A helix-borne tryptophan, with a cluster of glutamates nearby, marks the binding site on the target, a DUF3775 domain-containing protein from Paracoccus. The binder is a nanobody of 122 residues, numbered sequentially along its chain. All structures and binding outcomes here are computed, and none comes from an assay.

Target sequence: MLHVTADKIAFVILLAREADSAHGNAARAELREFLDGLNADELAGLVAIMWVGRETFLPDELSEAFETAQAERGERPGDYLTAEPQLADFLEVGLAALGLSPEDEADRIQHPV

Starting binder: QVQLQESGGGLVQAGGSLRLSCAVSGSVFSRIATDWYRQAPGKQRELVASLNRYGTATYADSVKGRFTITRDNAKNTVYLQMNSLKPEDTAVYYCHALARLSDAGGTIGWYWGQGTQVTVSS

That tryptophan is target W51, and the starting binder covers it with L98 and W110 of CDR3. CDR2 faces the target loop from E55 to E61, while binder D35 and R45 form salt bridges with target R54 and E75. Each mutant is compared with the parent, the best design up to that point.

## Mutant 1

F29L+I108V changes a CDR1 residue with no steady contact and a CDR3 residue resting on target T68. The predicted affinity comes out ahead of the parent's, and both edits carry forward. V108 still rests on T68 and L29 stays clear of the target, so the contacts do not explain the gain.

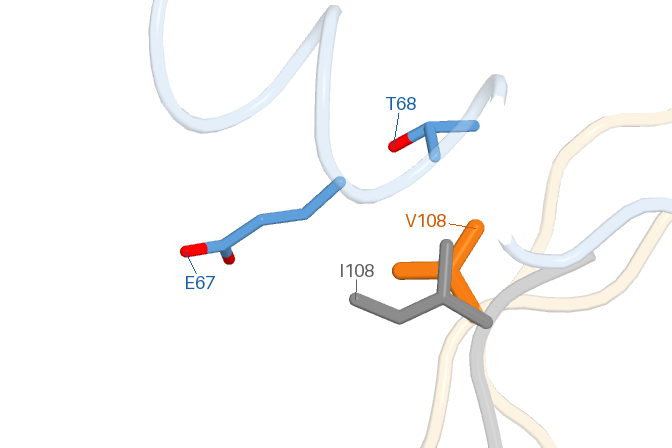
Binder I108V beside target E67 and T68, with the old side chain gray, the new one orange and target residues blue. Each close-up shows one of several predicted models, with close polar atoms joined by dashes; the text goes by what most predictions agree on, which may be fewer bonds.

## Mutant 2

R100T+S102M+W110D alters CDR3. R100 pairs with target E64, S102 has no lasting contact, and W110 lies against target W51, A69, E72 and Y80 and hydrogen-bonds to the T68 backbone. In the prediction, the edits render the binder far less potent. No reliable pose emerges. Losing a salt bridge and a broad aromatic contact together may be too costly in this parent.

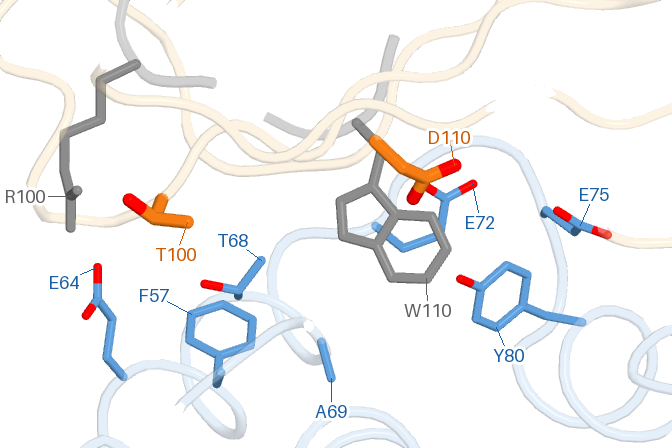
W110D and R100T on the parent's pose, with target E64, T68, E72 and Y80.

## Mutant 3

I32T+A33T+L98M+R100L spans CDR1 and CDR3. I32 packs against target F57, A33 grazes target T56, L98 contacts target W51 and T68, and R100 pairs with target E64. The modelled interaction suffers heavily, and the binder cannot be placed with confidence. Disturbed packing at both target aromatics is a plausible cause, though no edit is isolated.

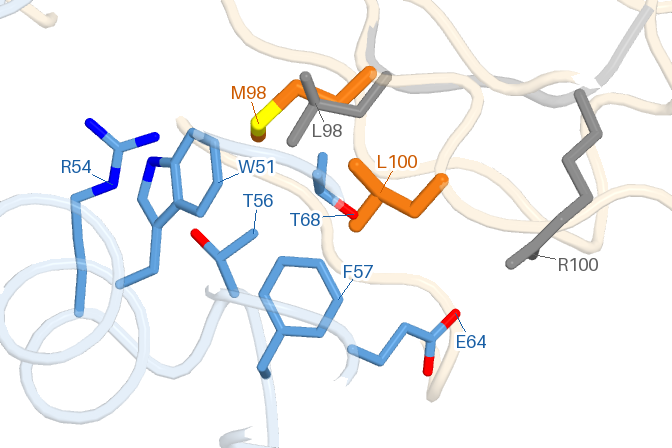
L98M and R100L on the parent's pose, with target W51, F57, E64 and T68.

## Mutant 4

R53M+Y54S replaces two CDR2 residues. R53 bridges target E61 and E64, while Y54 lies against target L58 and E61 and hydrogen-bonds to the latter. Scoring suggests much poorer binding, with no settled pose. Methionine lacks the charge and serine the ring, which probably costs CDR2 its hold on this acidic patch.

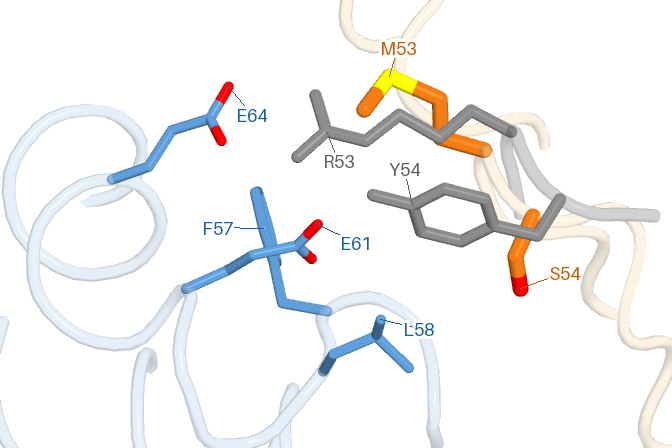
Y54S and R53M on the parent's pose, with target F57, L58, E61 and E64.

## Mutant 5

S50N+N52Q+R53S+T58D also reworks CDR2. S50 and T58 brush the target near its R54, N52 touches target T56 and hydrogen-bonds to the E55 backbone, and R53 pairs with target E61 and E64. Predicted binding is far weaker than the parent's, and the pose is uncertain. Removing a positive charge and adding a negative one likely suits this acidic surface poorly.

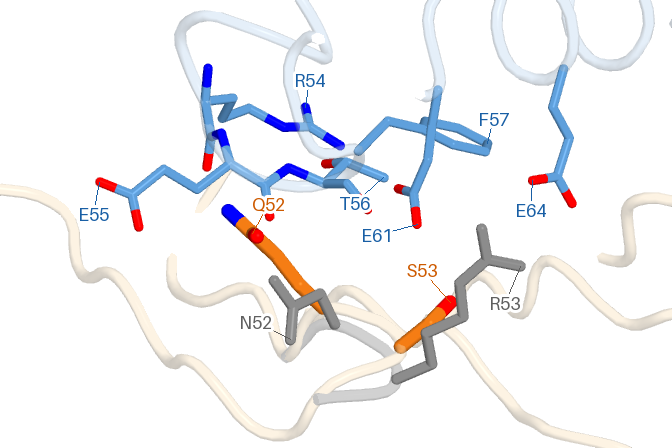
R53S and N52Q on the parent's pose, with target E55, T56, E61 and E64.

## Mutant 6

Y59K+R100W changes a CDR2 residue with no steady contact and the CDR3 partner of target E64. The computed affinity comes out behind the parent's. K59 just reaches target Q86, and W100 lies against target F57, E64 and T68, hydrogen-bonding to E64. Binder I32 loses F57, so the bulky ring may displace existing packing, an exchange that new contacts elsewhere do not seem to repay.

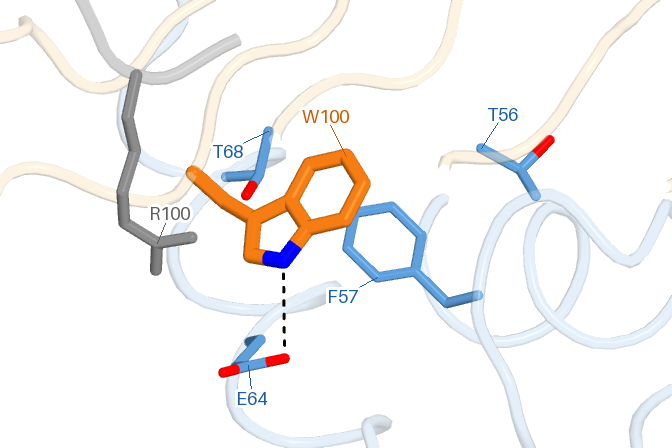
R100W with target F57, E64 and T68, the parent laid onto the mutant's pose.

## Mutant 7

I32S+R53H+Y54T replaces the binder residues that meet target F57, L58, E61 and E64. The edits are predicted to render the binder less potent. S32 and T54 hold no steady contact, and H53 only skims target T56. Binder R100 picks up F57 and a salt bridge to E61, perhaps compensating in part for side chains too short to reach.

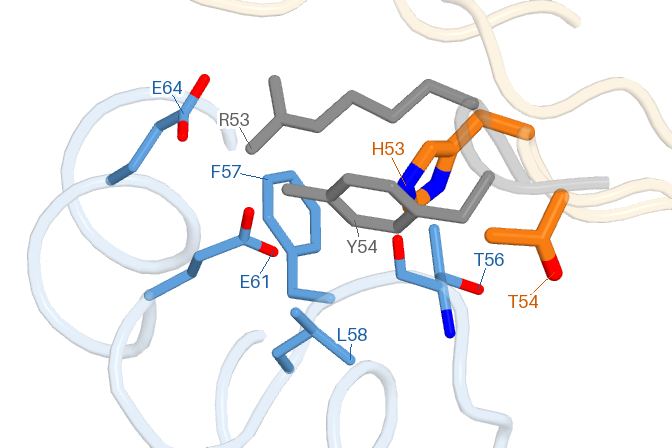
R53H and Y54T with target T56, F57, L58, E61 and E64.

## Mutant 8

S50W+N52Y+R100K edits S50, which lightly touches target R54 and T56, N52, which bonds to the target E55 backbone, and R100, which pairs with target E64. The predicted interaction suffers greatly, leaving no dependable pose. Lysine keeps the charge, so a likelier cause is two large rings crowding the target loop.

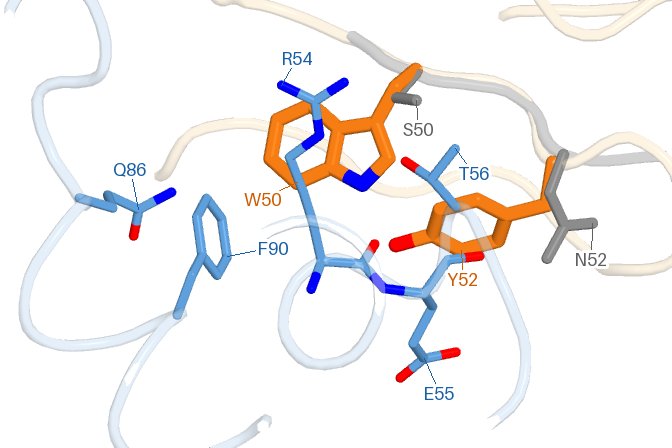
N52Y and S50W on the parent's pose, with target R54, E55 and T56.

## Mutant 9

Y54N+L98A+W110F shrinks three side chains: Y54 lies on target L58 and E61, while L98 and W110 share target W51. Scoring suggests far poorer binding, and no convincing pose is found. Trimming hydrophobic surface in two regions at once probably leaves too little packing, but the result says little about any single edit.

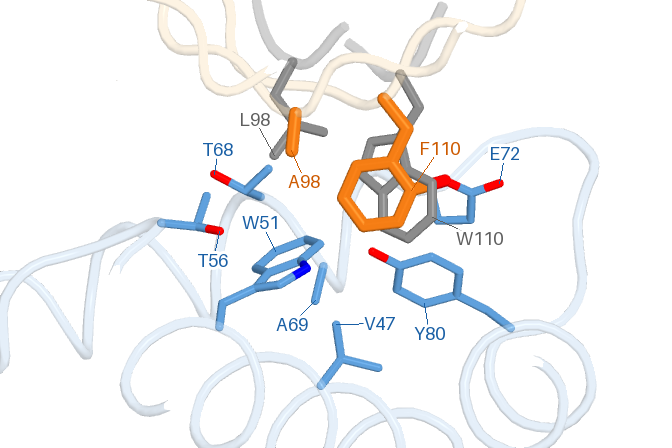
W110F and L98A with target W51, T68, E72 and Y80.

## Mutant 10

Y54R+T56S+G105D+W110T replaces the binder rings lying on target L58 and W51, along with binder T56, which grazes target E55, and G105, which has no steady partner. Modelled binding is weaker than the parent's. Binder R54 pairs with target E55, T110 hydrogen-bonds to target E72, and S56 and D105 stay free. Binder I32 also loses target F57, and Y37 its hydrogen bonds to target R54 and Y80. The new polar contacts apparently fail to cover these losses.

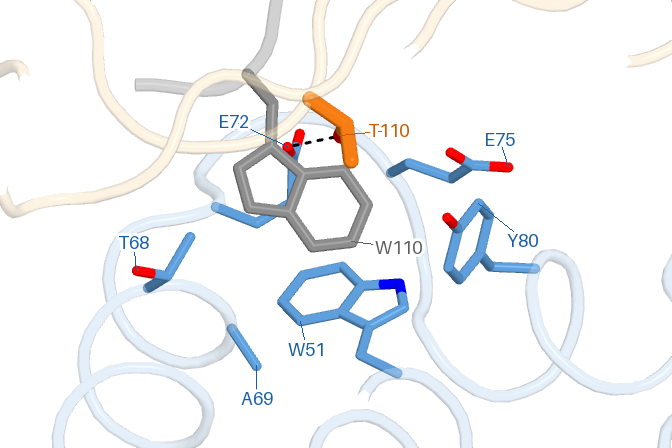
W110T with target W51, T68, E72 and Y80.

## Mutant 11

R53Y+W110K exchanges the arginine bridging target E61 and E64 and the tryptophan against target W51 and Y80. The predicted affinity comes out far behind, with no trustworthy pose. A positive charge in CDR3 seemingly cannot replace the one removed from CDR2, and lost ring packing may contribute.

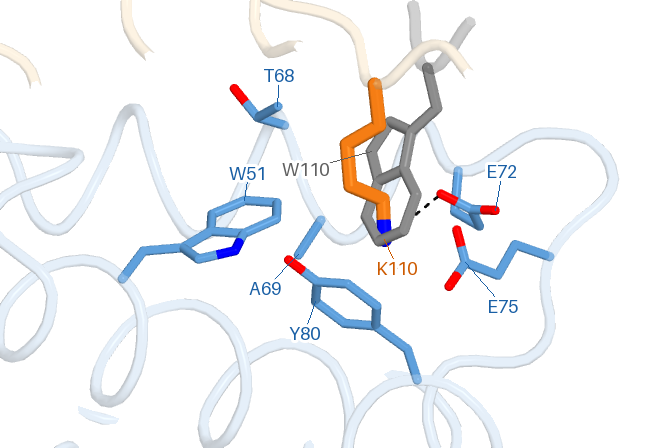
W110K with target W51, T68, E72 and Y80.

## Mutant 12

R31F+R100T+G106N+W110D edits R31 in CDR1 and G106 in CDR3, neither in steady contact, plus the partner of target E64 and the ring on target W51. The edits render the binder more potent in the prediction, and this mutant becomes the parent.

F31, T100 and N106 make no steady contact, and D110 sits near the like-charged target E72. The pose shifts, however. Binder Q44 meets target P85, L47 bonds through its backbone to target Q86, and R53 gains target F57, while R45 loses target E75. The gain may come from this repositioning. Mutant 2 shares R100T and W110D, so their effect depends on the accompanying edits.

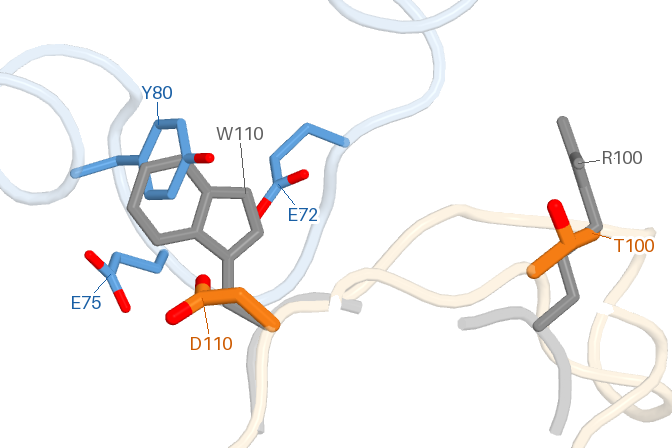
W110D and R100T with target E72, E75 and Y80, the earlier binder laid onto the mutant's pose.

## Mutant 13

D35M+R53H+D103Y removes three charges. D35 pairs with target R54, R53 lies on target F57 and bridges E61 and E64, and D103 brushes target R73. The computed interaction suffers severely, and the pose is unresolved. Losing both sets of salt bridges is the likely reason, as histidine is short and mostly neutral.

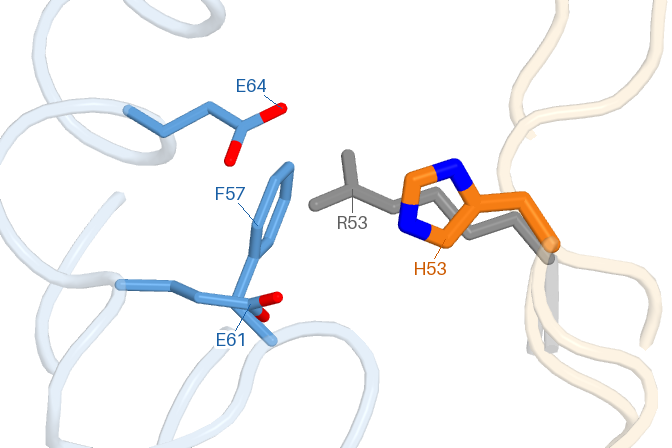
R53H with target F57, E61 and E64.

## Mutant 14

V28I+S102M+A104P changes one CDR1 and two CDR3 residues, none in steady contact with the target. Scoring suggests better binding, and all three edits pass to the new parent. The replacements also stay off the target. Proline might stiffen CDR3, but the contacts offer no explanation.

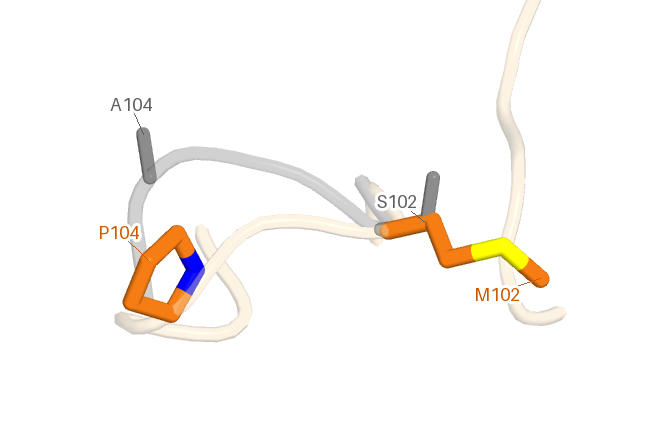
A104P and S102M, the earlier binder laid onto the mutant's pose, with no target residue near enough to draw.

## Mutant 15

N52S+L98M+V108Y edits N52, which bonds to the target E55 backbone, L98, which rests on target W51, and V108. In this parent V108 fits against target T68, A71 and E72 and makes backbone hydrogen bonds with A71 and R73. Predicted binding is much weaker than the parent's, without a credible pose. Tyrosine may be too large for that close fit, and flexible methionine may suit W51 poorly.

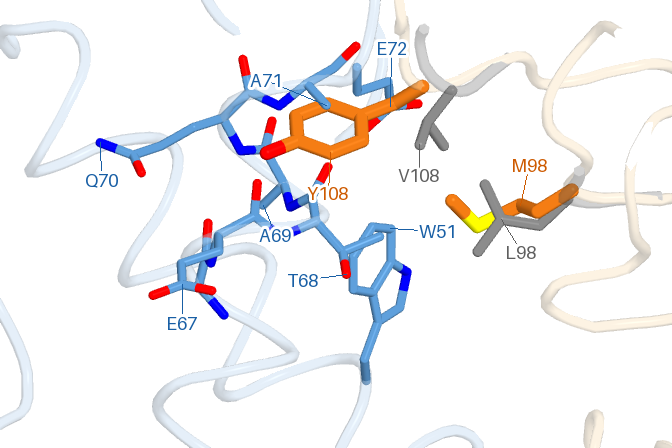
V108Y and L98M on the parent's pose, with target W51, T68, A71 and E72.

## Mutant 16

I32R+N52V+N106G replaces I32 on target F57, N52 at target E55 and T56, and N106, which grazes target A71. The modelled affinity comes out far behind. R32 reaches target T56 and F57 and bridges E61 and E64, V52 loses the hydrogen bond, and G106 is free. As the pose shifts, binder R53 loses F57, and Q44 and L47 lose target P85 and Q86. The added arginine may compete with R53 for the same partners.

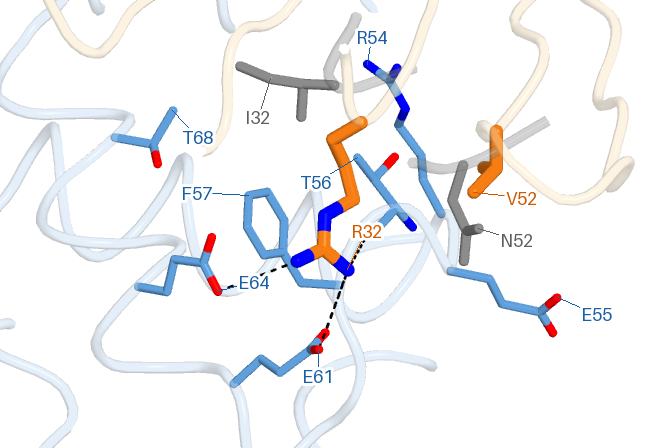
I32R and N52V with target E55, T56, F57, E61 and E64.

## Mutant 17

R53I+L98A replaces the arginine at target F57, E61 and E64 and the leucine on target W51. The edits are predicted to render the binder far less potent, and no firm pose results. Isoleucine cannot form salt bridges and alanine offers little to pack with, so two anchors are probably weakened together.

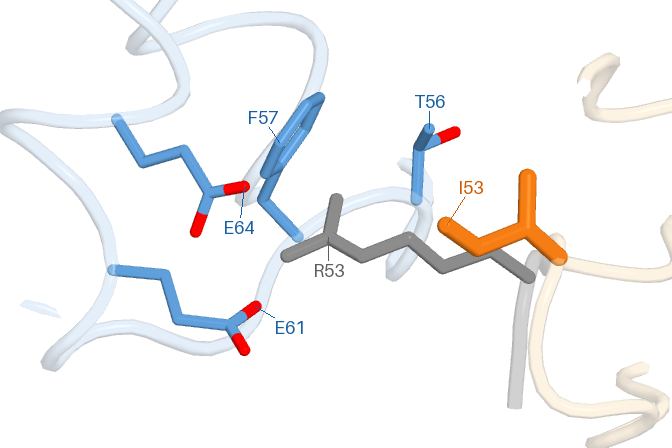
R53I on the parent's pose, with target F57, E61 and E64.

## Mutant 18

N52S+L98I+D110F edits N52 at the target E55 backbone, L98 on target W51, and D110, which touches target Y80 and lies near E72. The predicted interaction benefits, and the edits are kept.

S52 only skims target E55 and T56, I98 holds W51, and F110 lies against target W51, T68, A71 and E72. The pose shifts again: binder L47 gains target R54 and A83, and Y54 gains target L58, while D35 loses its salt bridge and Y37 and Q44 release target E84 and P85. Replacing a repelled charge with a ring plausibly helps, though no edit is isolated. N52S and F110 also occur in mutants 15 and 9, respectively, again pointing to context.

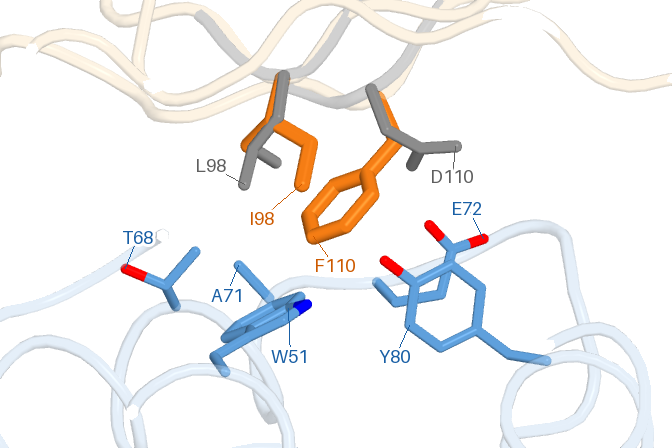
D110F and L98I with target W51, T68, A71, E72 and Y80, the earlier binder laid onto the mutant's pose.

## What the target asks of a binder

Mutant 18 is the best design overall, with a confidently modelled interface and far better predicted binding than the start. It combines the edits of mutants 1, 12, 14 and 18.

Final binder: QVQLQESGGGLVQAGGSLRLSCAVSGSILSFIATDWYRQAPGKQRELVASLSRYGTATYADSVKGRFTITRDNAKNTVYLQMNSLKPEDTAVYYCHAIATLMDPGNTVGFYWGQGTQVTVSS

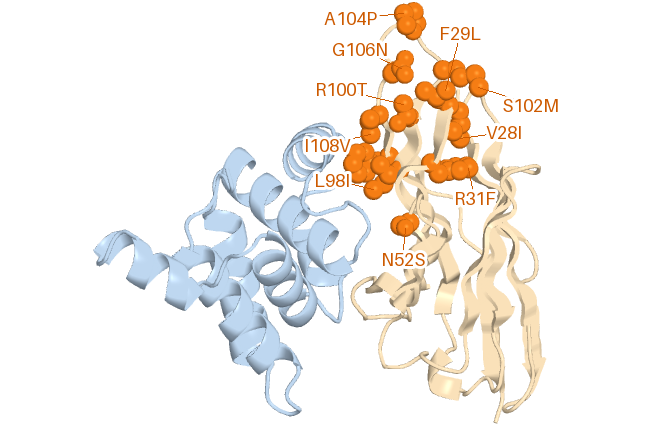
The final complex, with the target pale blue, the binder pale orange and side chains that differ from the start as orange spheres.

The predictions favor arginine at binder position 53, bridging target E61 and E64. Every mutant replacing it falls behind, although always in company with other edits. Beside it they favor Y54 on target L58 and E61, and the hydrophobic I32 on target F57. Target W51 is best served by leucine or isoleucine at binder 98, joined in the final design by phenylalanine at 110, though a ring there is not indispensable. Binder Q44, Y37, L47, T58 and Y59 extend the interface across the target stretch from T82 to F90.

The predictions disfavor combinations that shrink binder 54 or 98, put methionine at 98, place bulky rings at 50, 52 or 108, or add a second arginine at 32. The starting salt bridges from binder D35, R45 and R100 can be given up when the pose adjusts, provided, it seems, that the hold on the target's E61 and E64 and the packing on W51 remain.